# Refining a minibinder against the WD40 protein SMU1

The binder covers a run of β-strands and connecting loops on the WD40 repeat-containing protein SMU1, from a fungus of uncertain classification. This surface offers a strand edge with backbone groups free to form hydrogen bonds, next to a group of nonpolar side chains.

The target sequence, which may be a single domain of the protein, is: MWDLKTGELLRTFAGHTRGLACVQFDGKTIVSGSSDQLIKVWEADSGQCIQTLRGHKDLVRTLHFTGGRRAVSGSYDQTIKVWDIVSGECTLDLKDVHTSWVFDVQFDTSRIVSTSQDQKIVIWDFSKELHVSDID

The 69-residue starting minibinder is: MSELYKREKVGDYTIEVYRKRDKNGNPIIEIIVTSKSGLKIILEFANADDDSKRVVLRAIVRYYKRKSQ

The two are predicted to dock like this:
């Protein structure tokens, strides 16, 4: 906050080597996907890159991020990946869902919905995969 | 030199998107968010080509639409 008198705060988000194909912003955290095959997580207040999420093999076309720990990405590599943006881990990798470029993904607590160049809309419902053996 | 791409009002905020280049000619997308009180937040995305301007604007507008509810 070095320029509080004017009310201006400049933040620079540098690190991607190619253009951005998707961006999500929750007010504190920016999540970006790029033609450079990377997803980057930034602290909006500082411009600091706090994670680089690697694993996609082509352009990261779409992201869904609503402010929690999870982001979901879809790529021209035909996969959908779920990430823990705090640890940087890919926690779910959906490789056989689409046969072409993934255009859009969204998620909620139990489902991922995706669309693709393959002309399919796919719903991955993982609520039935939950097993709670002990209640904390 | 900067070039205004779009100006949008969202509630009490004004969001402006500029196309710029750094001294080496690399493309920059700059977003300026001005609040009702005149507070400005300036966000610059390095190596952000012309196609980047739409995705950045959409993310920022979406956030400020929710904030204005």
């Amino acid at each position: 906050m070095w320029d509080l008198k004017t009310g201006e705060l400049l933040r620079t988000f540098a690190g991607h080597t190619r253009g951005l194909a998707c961006v999500q912003f929750d007010g504190k955290t920016i999540v970006s996907g790029s033609s450079d095959q990377l997803i980057k997580v930034w602290e909006a207040d500082s411009g600091q890159c706090i994670q680089t999420l690697r694993g996609h093999k082509d352009l990261v076309r779409t992201l869904h991020f609503t402010g929690g720990r999870r982001a979901v990405s879809g790529s021209y590599d035909q996969t959908i990946k779920v990430w823990d943006i705090v640890s940087g881990e890919c926690t779910l990798d959906l490789k056989d869902v689409h046969t072409s470029w993934v255009f859009d993904v969204q998620f909620d607590t139990s489902r991922i919905v995706s669309t693709s160049q393959d002309q399919k809309i796919v719903i991955w419902d993982f609520s039935k995969e939950l097993h709670v053996s002990d209640i904390d | 030199m900067s070039e205004l791409y779009k100006r949008e009002k969202v509630g009490d905020y004004t969001i402006e998107v500029y196309r710029k280049r750094d001294k080496n000619g690399n493309p920059i997308i700059e977003i300026i968010v001005t609040s009702k009180s005149g507070l400005k937040i300036i966000l610059e995305f390095a190596n952000a080509d012309d196609d980047s301007k739409r995705v950045v604007l959409r993310a920022i507008v979406r956030y400020y639409k929710r904030k204005s509810q």

The binder's fourth strand pairs with the target from Gly7 to Phe13. A binder loop then passes target His16 and leads into a helix that lies along the target from Leu20 to Gly27.

All structures and outcomes here are computed, and none rests on a binding measurement. Each variant is made from the best design so far and compared with it.

## 1. p.Ser52Val

The substitution p.Ser52Val, early in the binder's helix, brings a large predicted loss. Serine rests against target Leu20 and hydrogen bonds to its backbone, whereas the valine variant cannot be placed reliably on the target. Valine removes the hydroxyl and adds a branch, so lost bonding, crowding or both could be responsible.

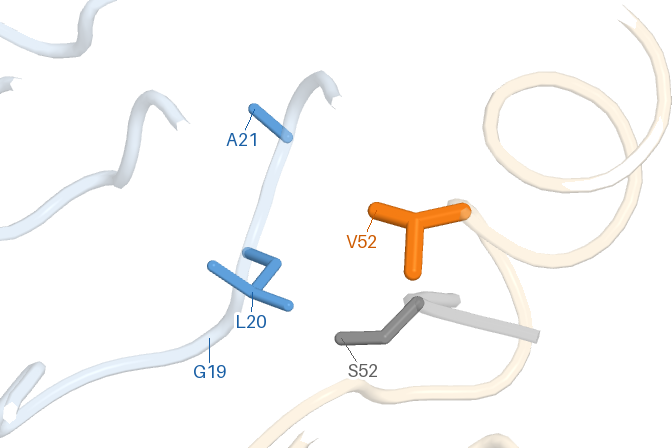
Binder p.Ser52Val beside target Gly19, Leu20 and Ala21, with the old side chain in gray, the new one in orange and target residues in blue. The close-ups each come from a single predicted structure, whose polar contacts are dashed; the text goes by what most predictions agree on, which may be fewer bonds.

## 2. p.Glu44Thr

With p.Glu44Thr in the pairing strand, the binder ranks lower. Threonine keeps the backbone hydrogen bonds to target Arg11 and Phe13 and the contact with Thr12, but loses glutamate's contact with Leu10. Although threonine generally suits β-strands, it seems too short to cover this part of the target.

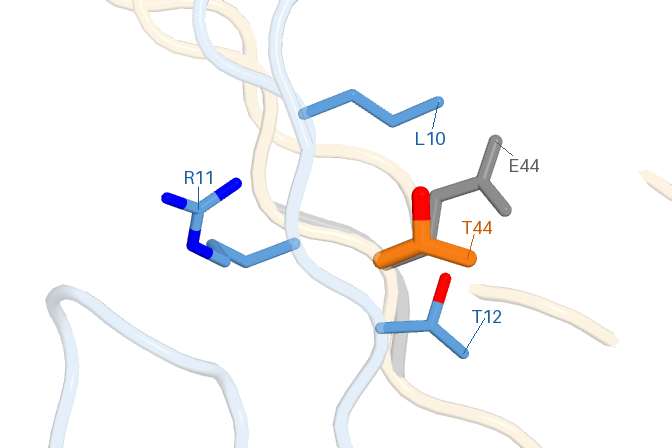
Binder p.Glu44Thr with target Leu10, Arg11 and Thr12.

## 3. p.Ile42Leu

In the same strand, p.Ile42Leu leaves the ranking essentially unchanged. Leucine preserves the backbone bonds to target Leu9 and Arg11, still lies against Leu10 and also reaches Glu8. Either isomer appears to serve, and the added contact brings no evident benefit. The starting design is retained.

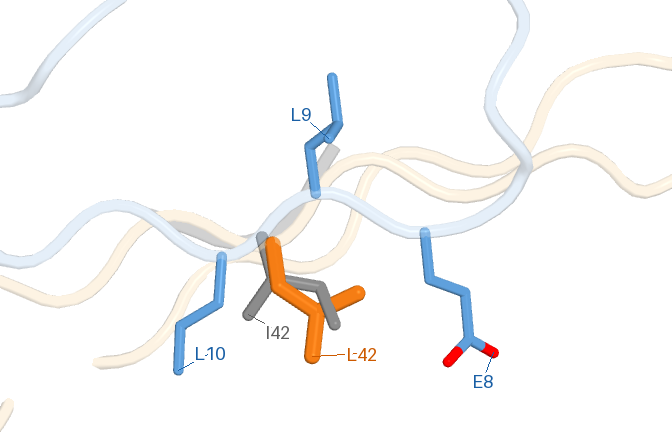
Binder p.Ile42Leu with target Glu8, Leu9 and Leu10.

## 4. p.Glu44Arg

The strand substitution p.Glu44Arg is predicted to stabilize the complex, and this variant becomes the best design so far. Like glutamate, arginine lies across target Leu10 and Thr12 while its backbone bonds to Arg11 and Phe13. The unchanged partners do not explain the gain, though the longer aliphatic stem or the reversed charge may contribute.

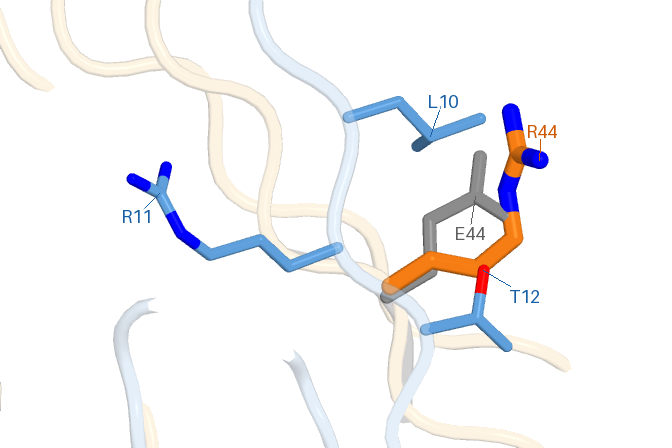
Binder p.Glu44Arg beside target Leu10, Arg11 and Thr12.

## 5. p.Asn47Gln

In the loop after the strand, p.Asn47Gln has a negative predicted effect. Asparagine hydrogen bonds to the backbone of target His16, while glutamine only grazes His16, Arg18 and Gly19. Both carry an amide, but the extra methylene probably moves it out of position, since hydrogen bonds depend on distance and angle.

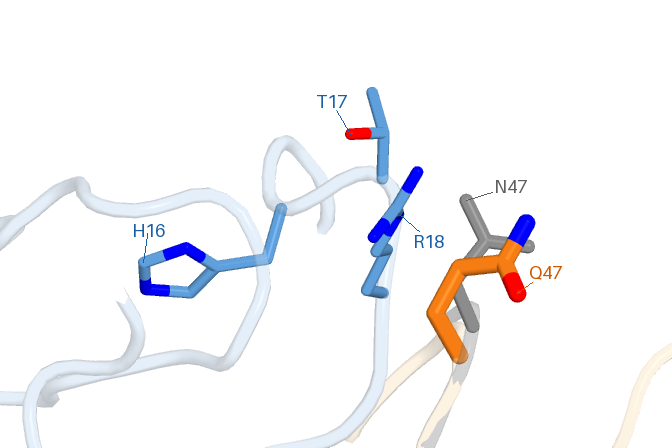
Binder p.Asn47Gln with target His16, Thr17 and Arg18.

## 6. p.Ala46Val

The variant with p.Ala46Val, at the end of the pairing strand, outperforms the best design so far in silico and replaces it. Valine keeps the backbone bond to target Phe13 and the contact with Ala14. Elsewhere, binder Asn47 gains contact with target Thr17, and binder Arg62 loses a hydrogen bond to target Gln24. One plausible reason for the gain is that β-branched valine favors an extended backbone and steadies the end of the strand.

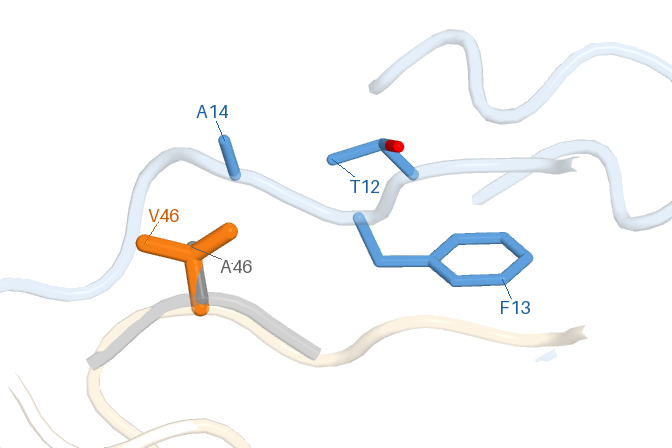
Binder p.Ala46Val alongside target Thr12, Phe13 and Ala14.

## 7. p.Phe45Met

Introducing p.Phe45Met into the strand makes the design rank far lower. The phenylalanine ring sits among target Phe13, Leu20 and Ile30, and with methionine no dependable binding arrangement emerges. Methionine is also nonpolar, which suggests that this patch needs the breadth and rigidity of a ring as well.

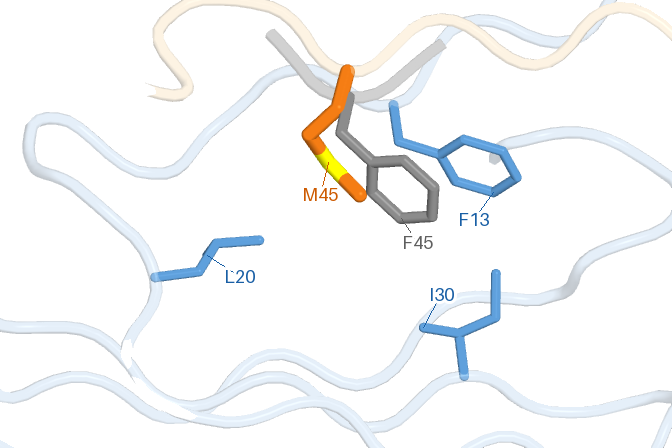
Binder p.Phe45Met with target Phe13, Leu20 and Ile30.

## 8. p.Val55Ser

On the helix, p.Val55Ser is predicted to destabilize the complex severely. Valine fits against target Leu20, Ala21 and Cys22, whereas serine merely brushes Ala21, Cys22 and Val23. Binder Phe45 and Val56 now meet target Val23, and binder Asn47 trades its contact with target Thr17 for a backbone bond to Leu20. These shifts apparently cannot make up for putting a small polar group at a nonpolar site.

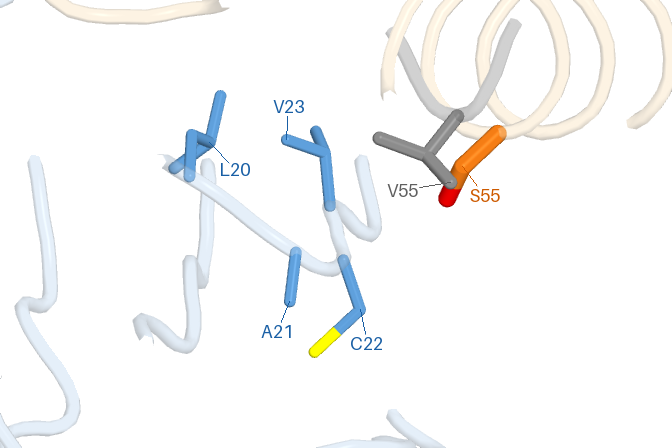
Binder p.Val55Ser with target Leu20, Ala21, Cys22 and Val23.

## 9. p.Ala48Leu

A large predicted loss follows the loop substitution p.Ala48Leu. Alanine tucks against target Leu20, but with leucine the binder's position becomes uncertain. There is probably little room here for more than a methyl group, even when the added bulk is hydrophobic.

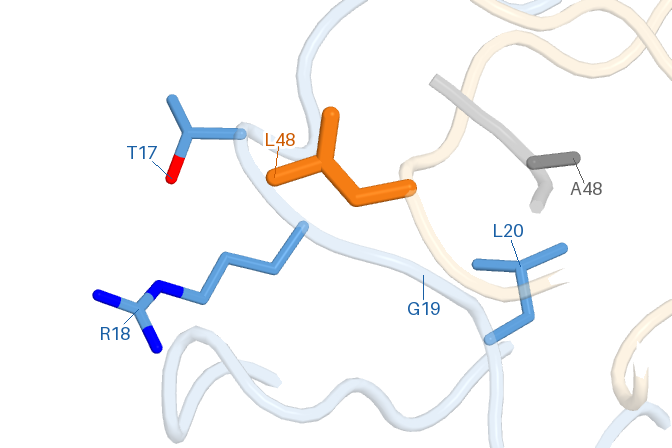
Binder p.Ala48Leu laid onto the earlier design's pose, with target Thr17, Arg18, Gly19 and Leu20.

## 10. p.Leu43Phe, p.Ser52Val and p.Ile60Phe

Combining p.Leu43Phe in the strand with p.Ser52Val and p.Ile60Phe in the helix has a strongly negative predicted effect. Beforehand, binder Leu43 touches target Arg11 and Phe13, binder Ser52 bonds to target Leu20, and binder Ile60 meets target Phe25. The variant yields no trustworthy model of the complex. Since p.Ser52Val alone is very damaging in variant 1, it may be sufficient here, and neither phenylalanine can be judged from this result.

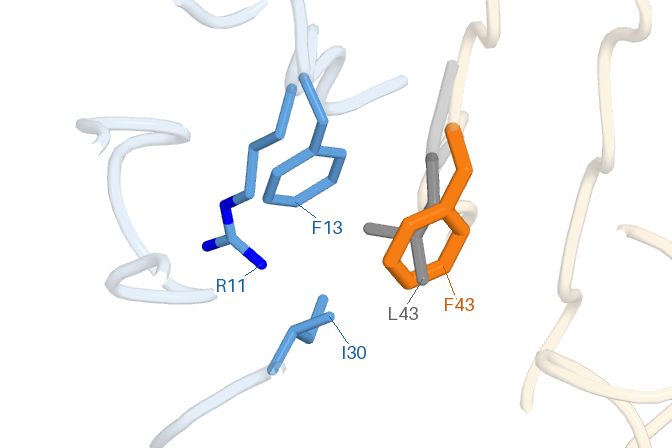
Binder p.Leu43Phe laid onto the earlier design's pose, with target Arg11, Phe13 and Ile30.

## 11. p.Asp51Glu

Near the start of the helix, p.Asp51Glu is predicted to be roughly neutral and is not carried forward. Both acidic side chains only skim target Leu20, consistent with a peripheral position. Binder Asn47 loses its contact with target Thr17 at no clear cost, so that contact is unlikely to be the main source of the gain in variant 6.

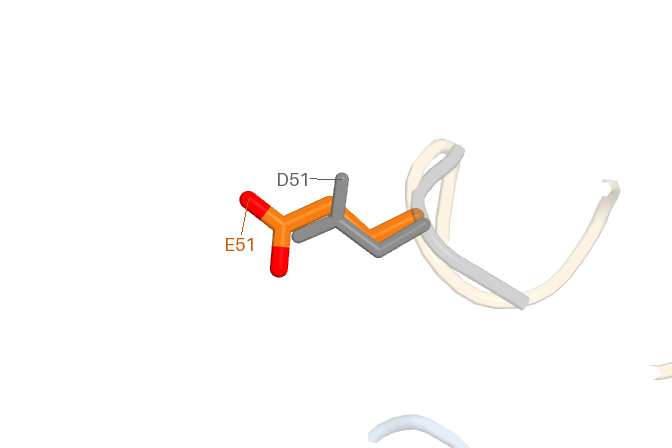
Binder p.Asp51Glu, with no target residue near enough to be drawn.

## 12. p.Leu39Lys, p.Val56Ile and p.Ile60Phe

Together, p.Leu39Lys in the strand and p.Val56Ile and p.Ile60Phe in the helix produce a predicted gain, and all three enter the best design so far. At binder position 39, leucine's faint contact with target Trp2 and Gly7 becomes lysine's faint contact with Gly7 alone. Binder Ile56 settles against target Leu20, where valine only grazes Leu20 and Val23. Binder Phe60 meets target Phe25, as isoleucine does, but now offers an aromatic partner. Fuller packing beneath the helix is a reasonable explanation, although this variant cannot assign credit to any one substitution.

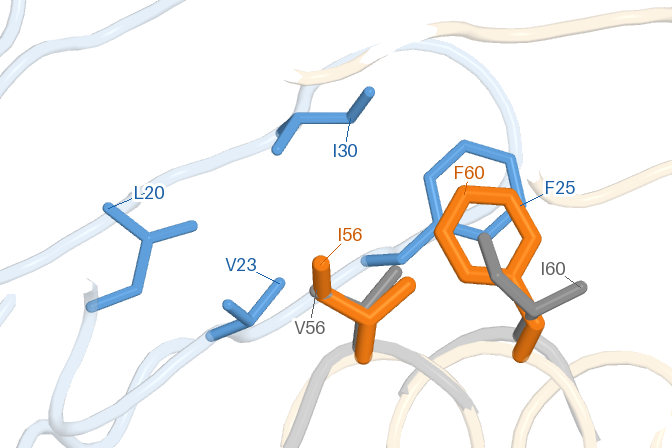
Binder p.Val56Ile and p.Ile60Phe with target Leu20, Val23, Phe25 and Ile30.

## 13. p.Phe60Ile

The helix reversion p.Phe60Ile underperforms in silico. Either side chain touches target Phe25, and binder Ile42 gains contact with target Glu8. Because only position 60 changes, this comparison shows that the predictions prefer phenylalanine in this background, perhaps for its broader fit against the target's ring. Phe60 stays in the binder.

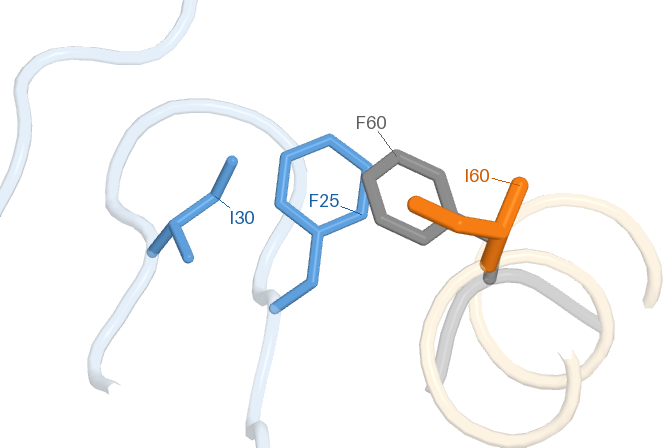
Binder p.Phe60Ile beside target Phe25 and Ile30.

## 14. p.Ala48Pro

With p.Ala48Pro in the loop, the design ranks lower. Alanine's contact with target Leu20 gives way to a glancing one with Gly19, and binder Asn47 loses its hydrogen bond to target His16. New contacts from binder Asp49 to target Gly19 and from binder Val55 to target Val23 do not compensate. Proline restricts the backbone and probably bends the loop away from its favored shape.

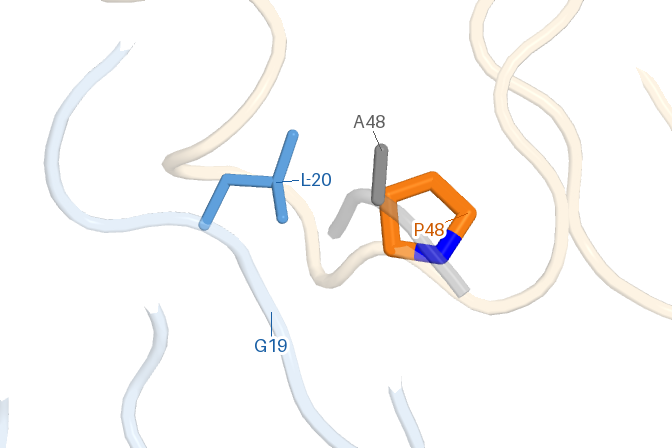
Binder p.Ala48Pro with target Gly19 and Leu20.

## 15. p.Tyr63Ala

Late in the helix, p.Tyr63Ala causes a large predicted loss. Tyrosine spans target Phe25, Asp26 and Gly27, while alanine reaches only Phe25. Binder Val55 also loses contact with target Leu20, though binder Ile42 picks up target Glu8. The large ring likely anchors this end of the helix over the target's loop.

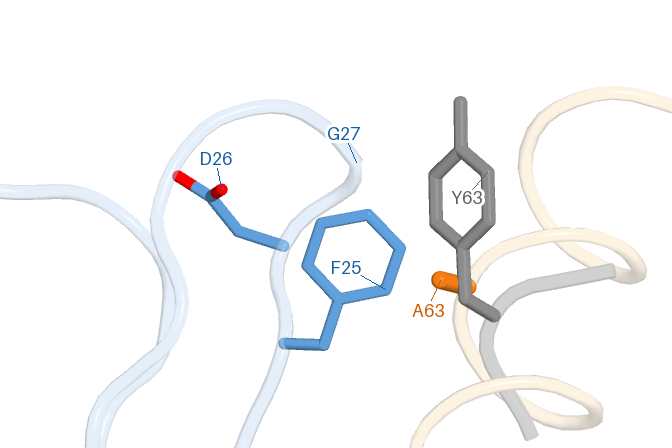
Binder p.Tyr63Ala with target Phe25, Asp26 and Gly27.

## 16. p.Arg44Tyr, p.Asp49Glu and p.Tyr64His

The variant carrying p.Arg44Tyr in the strand, p.Asp49Glu in the loop and p.Tyr64His in the helix ranks far lower. It has no well-defined placement on the target. Of the binder residues replaced, Arg44 is the most engaged, covering target Leu10 and Thr12 and pairing with Arg11 and Phe13. Binder Asp49 only skims target Gly19 and Leu20, as binder Tyr64 does target Phe25. That makes position 44 a likely suspect, but the effects cannot be separated.

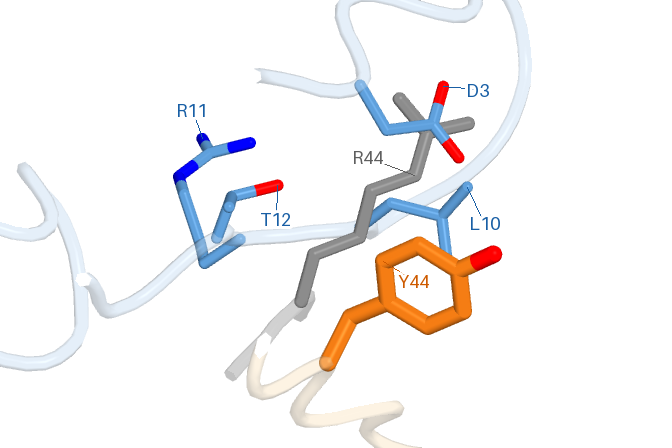
Binder p.Arg44Tyr with target Asp3, Leu10, Arg11 and Thr12.

## 17. p.Ile42Ser, p.Arg44Asn and p.Phe60Ile

The strand substitutions p.Ile42Ser and p.Arg44Asn, joined by p.Phe60Ile in the helix, are predicted to destabilize the complex. The backbone pairing survives at both strand positions, binder Ser42 still touches target Leu10, and binder Ile60 still meets target Phe25. Binder Asn44 keeps target Thr12 but no longer reaches Leu10, echoing threonine in variant 2. Shorter reach may contribute, yet p.Phe60Ile is unfavorable alone, so the cost of the strand changes is unknown.

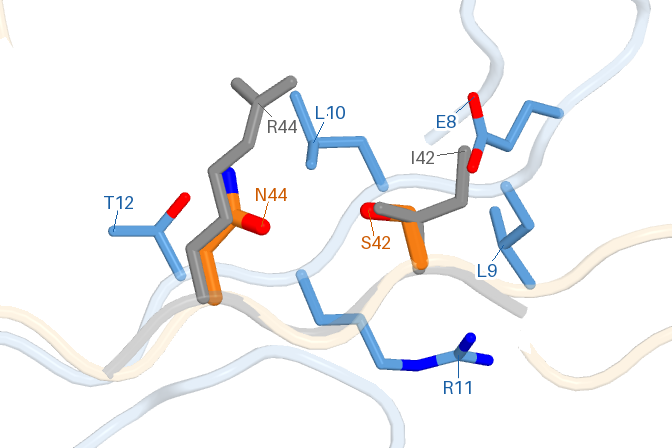
Binder p.Arg44Asn and p.Ile42Ser with target Glu8, Leu9, Leu10, Arg11 and Thr12.

## 18. p.Ser52Asn

The predicted effect of p.Ser52Asn, early in the helix, is strongly negative. Like serine, asparagine touches target Leu20 and hydrogen bonds to its backbone. Further along, however, binder Val55 exchanges target Leu20 for Val23, and binder Ala59 loses target Gln24. The bond alone is evidently not enough. Asparagine and valine are both larger than serine, which suggests a tight site where added bulk unseats the helix.

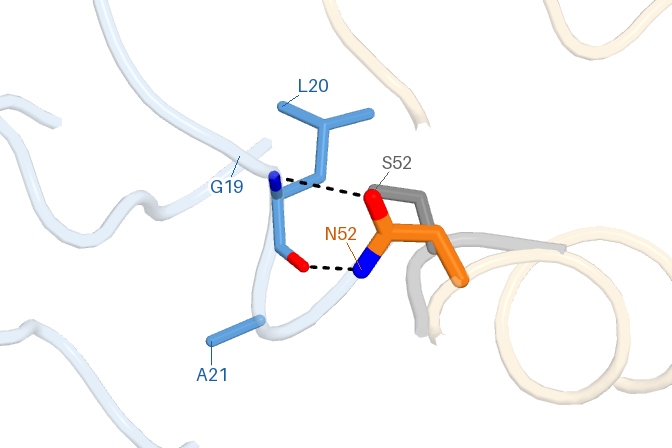
Binder p.Ser52Asn beside target Gly19, Leu20 and Ala21.

## 19. p.Val46Trp, p.Val55Ile and p.Ala59Leu

With p.Val46Trp in the strand and p.Val55Ile and p.Ala59Leu in the helix, the binder underperforms in silico by a wide margin. Before the change, binder Val46 engages target Phe13 and Ala14, binder Val55 covers target Leu20 to Cys22, and binder Ala59 rests on target Val23 and Gln24. Afterward, the complex cannot be modelled with confidence. Every substitution adds bulk at an existing contact, so crowding is plausible, but none can be singled out.

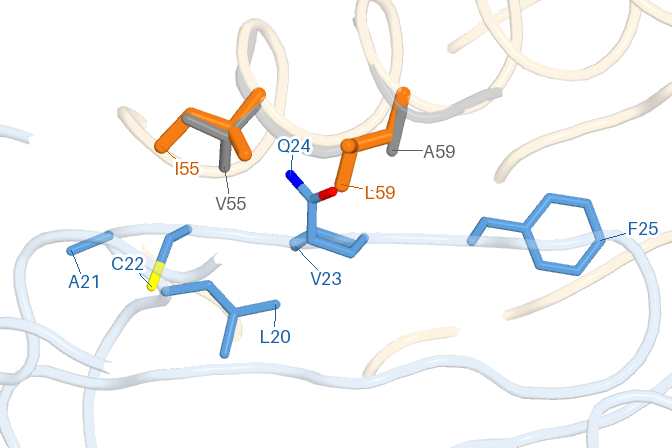
Binder p.Val55Ile and p.Ala59Leu laid onto the earlier design's pose, with target Leu20 through Phe25.

## The resulting design

Variant 12 is the best design overall and ranks far higher than the start. It carries p.Leu39Lys, p.Glu44Arg, p.Ala46Val, p.Val56Ile and p.Ile60Phe, and its interface is predicted with confidence.

Its sequence is: MSELYKREKVGDYTIEVYRKRDKNGNPIIEIIVTSKSGKKIILRFVNADDDSKRVILRAFVRYYKRKSQ

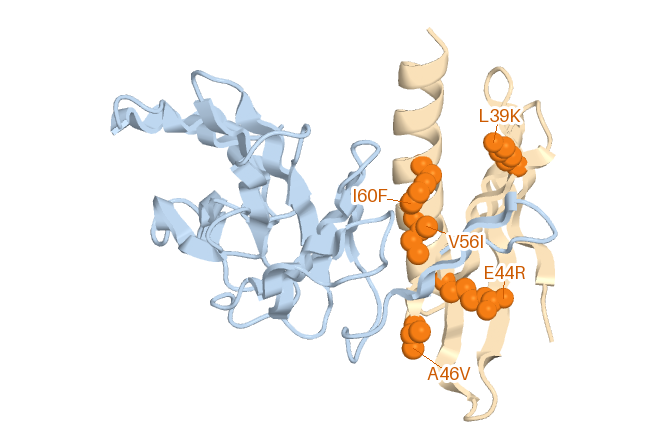
The whole final complex, with the target in pale blue, the binder in pale orange and side chains that differ from the start as orange spheres.

## What this target wants from a binder

The predictions favor a strand that pairs with target Leu9, Arg11 and Phe13 through the backbone of binder positions 40, 42, 44 and 46. Position 42 accepts isoleucine or leucine, position 44 does best with a long arginine reaching over target Leu10 and Thr12, and position 46 prefers valine to alanine. Binder Phe45 supplies a ring for the nonpolar patch at target Phe13 and Ile30.

Around the target loop from His16 to Leu20, the predictions favor compact binder residues: Asn47 and Ser52 to bond to the backbone, and Ala48 to fit closely. Along the helix, nonpolar Val55 and the aromatic Phe60 and Tyr63 each have support from single substitutions, with the rings meeting target Phe25. Binder Ile56 and Ala59 complete this face, although neither is tested alone.

The changes to avoid, on these predictions, are added bulk at binder positions 48 and 52, proline at 48, a longer amide at 47, a short side chain at 44, a small polar one at 55, and removal of the ring at 45, 60 or 63.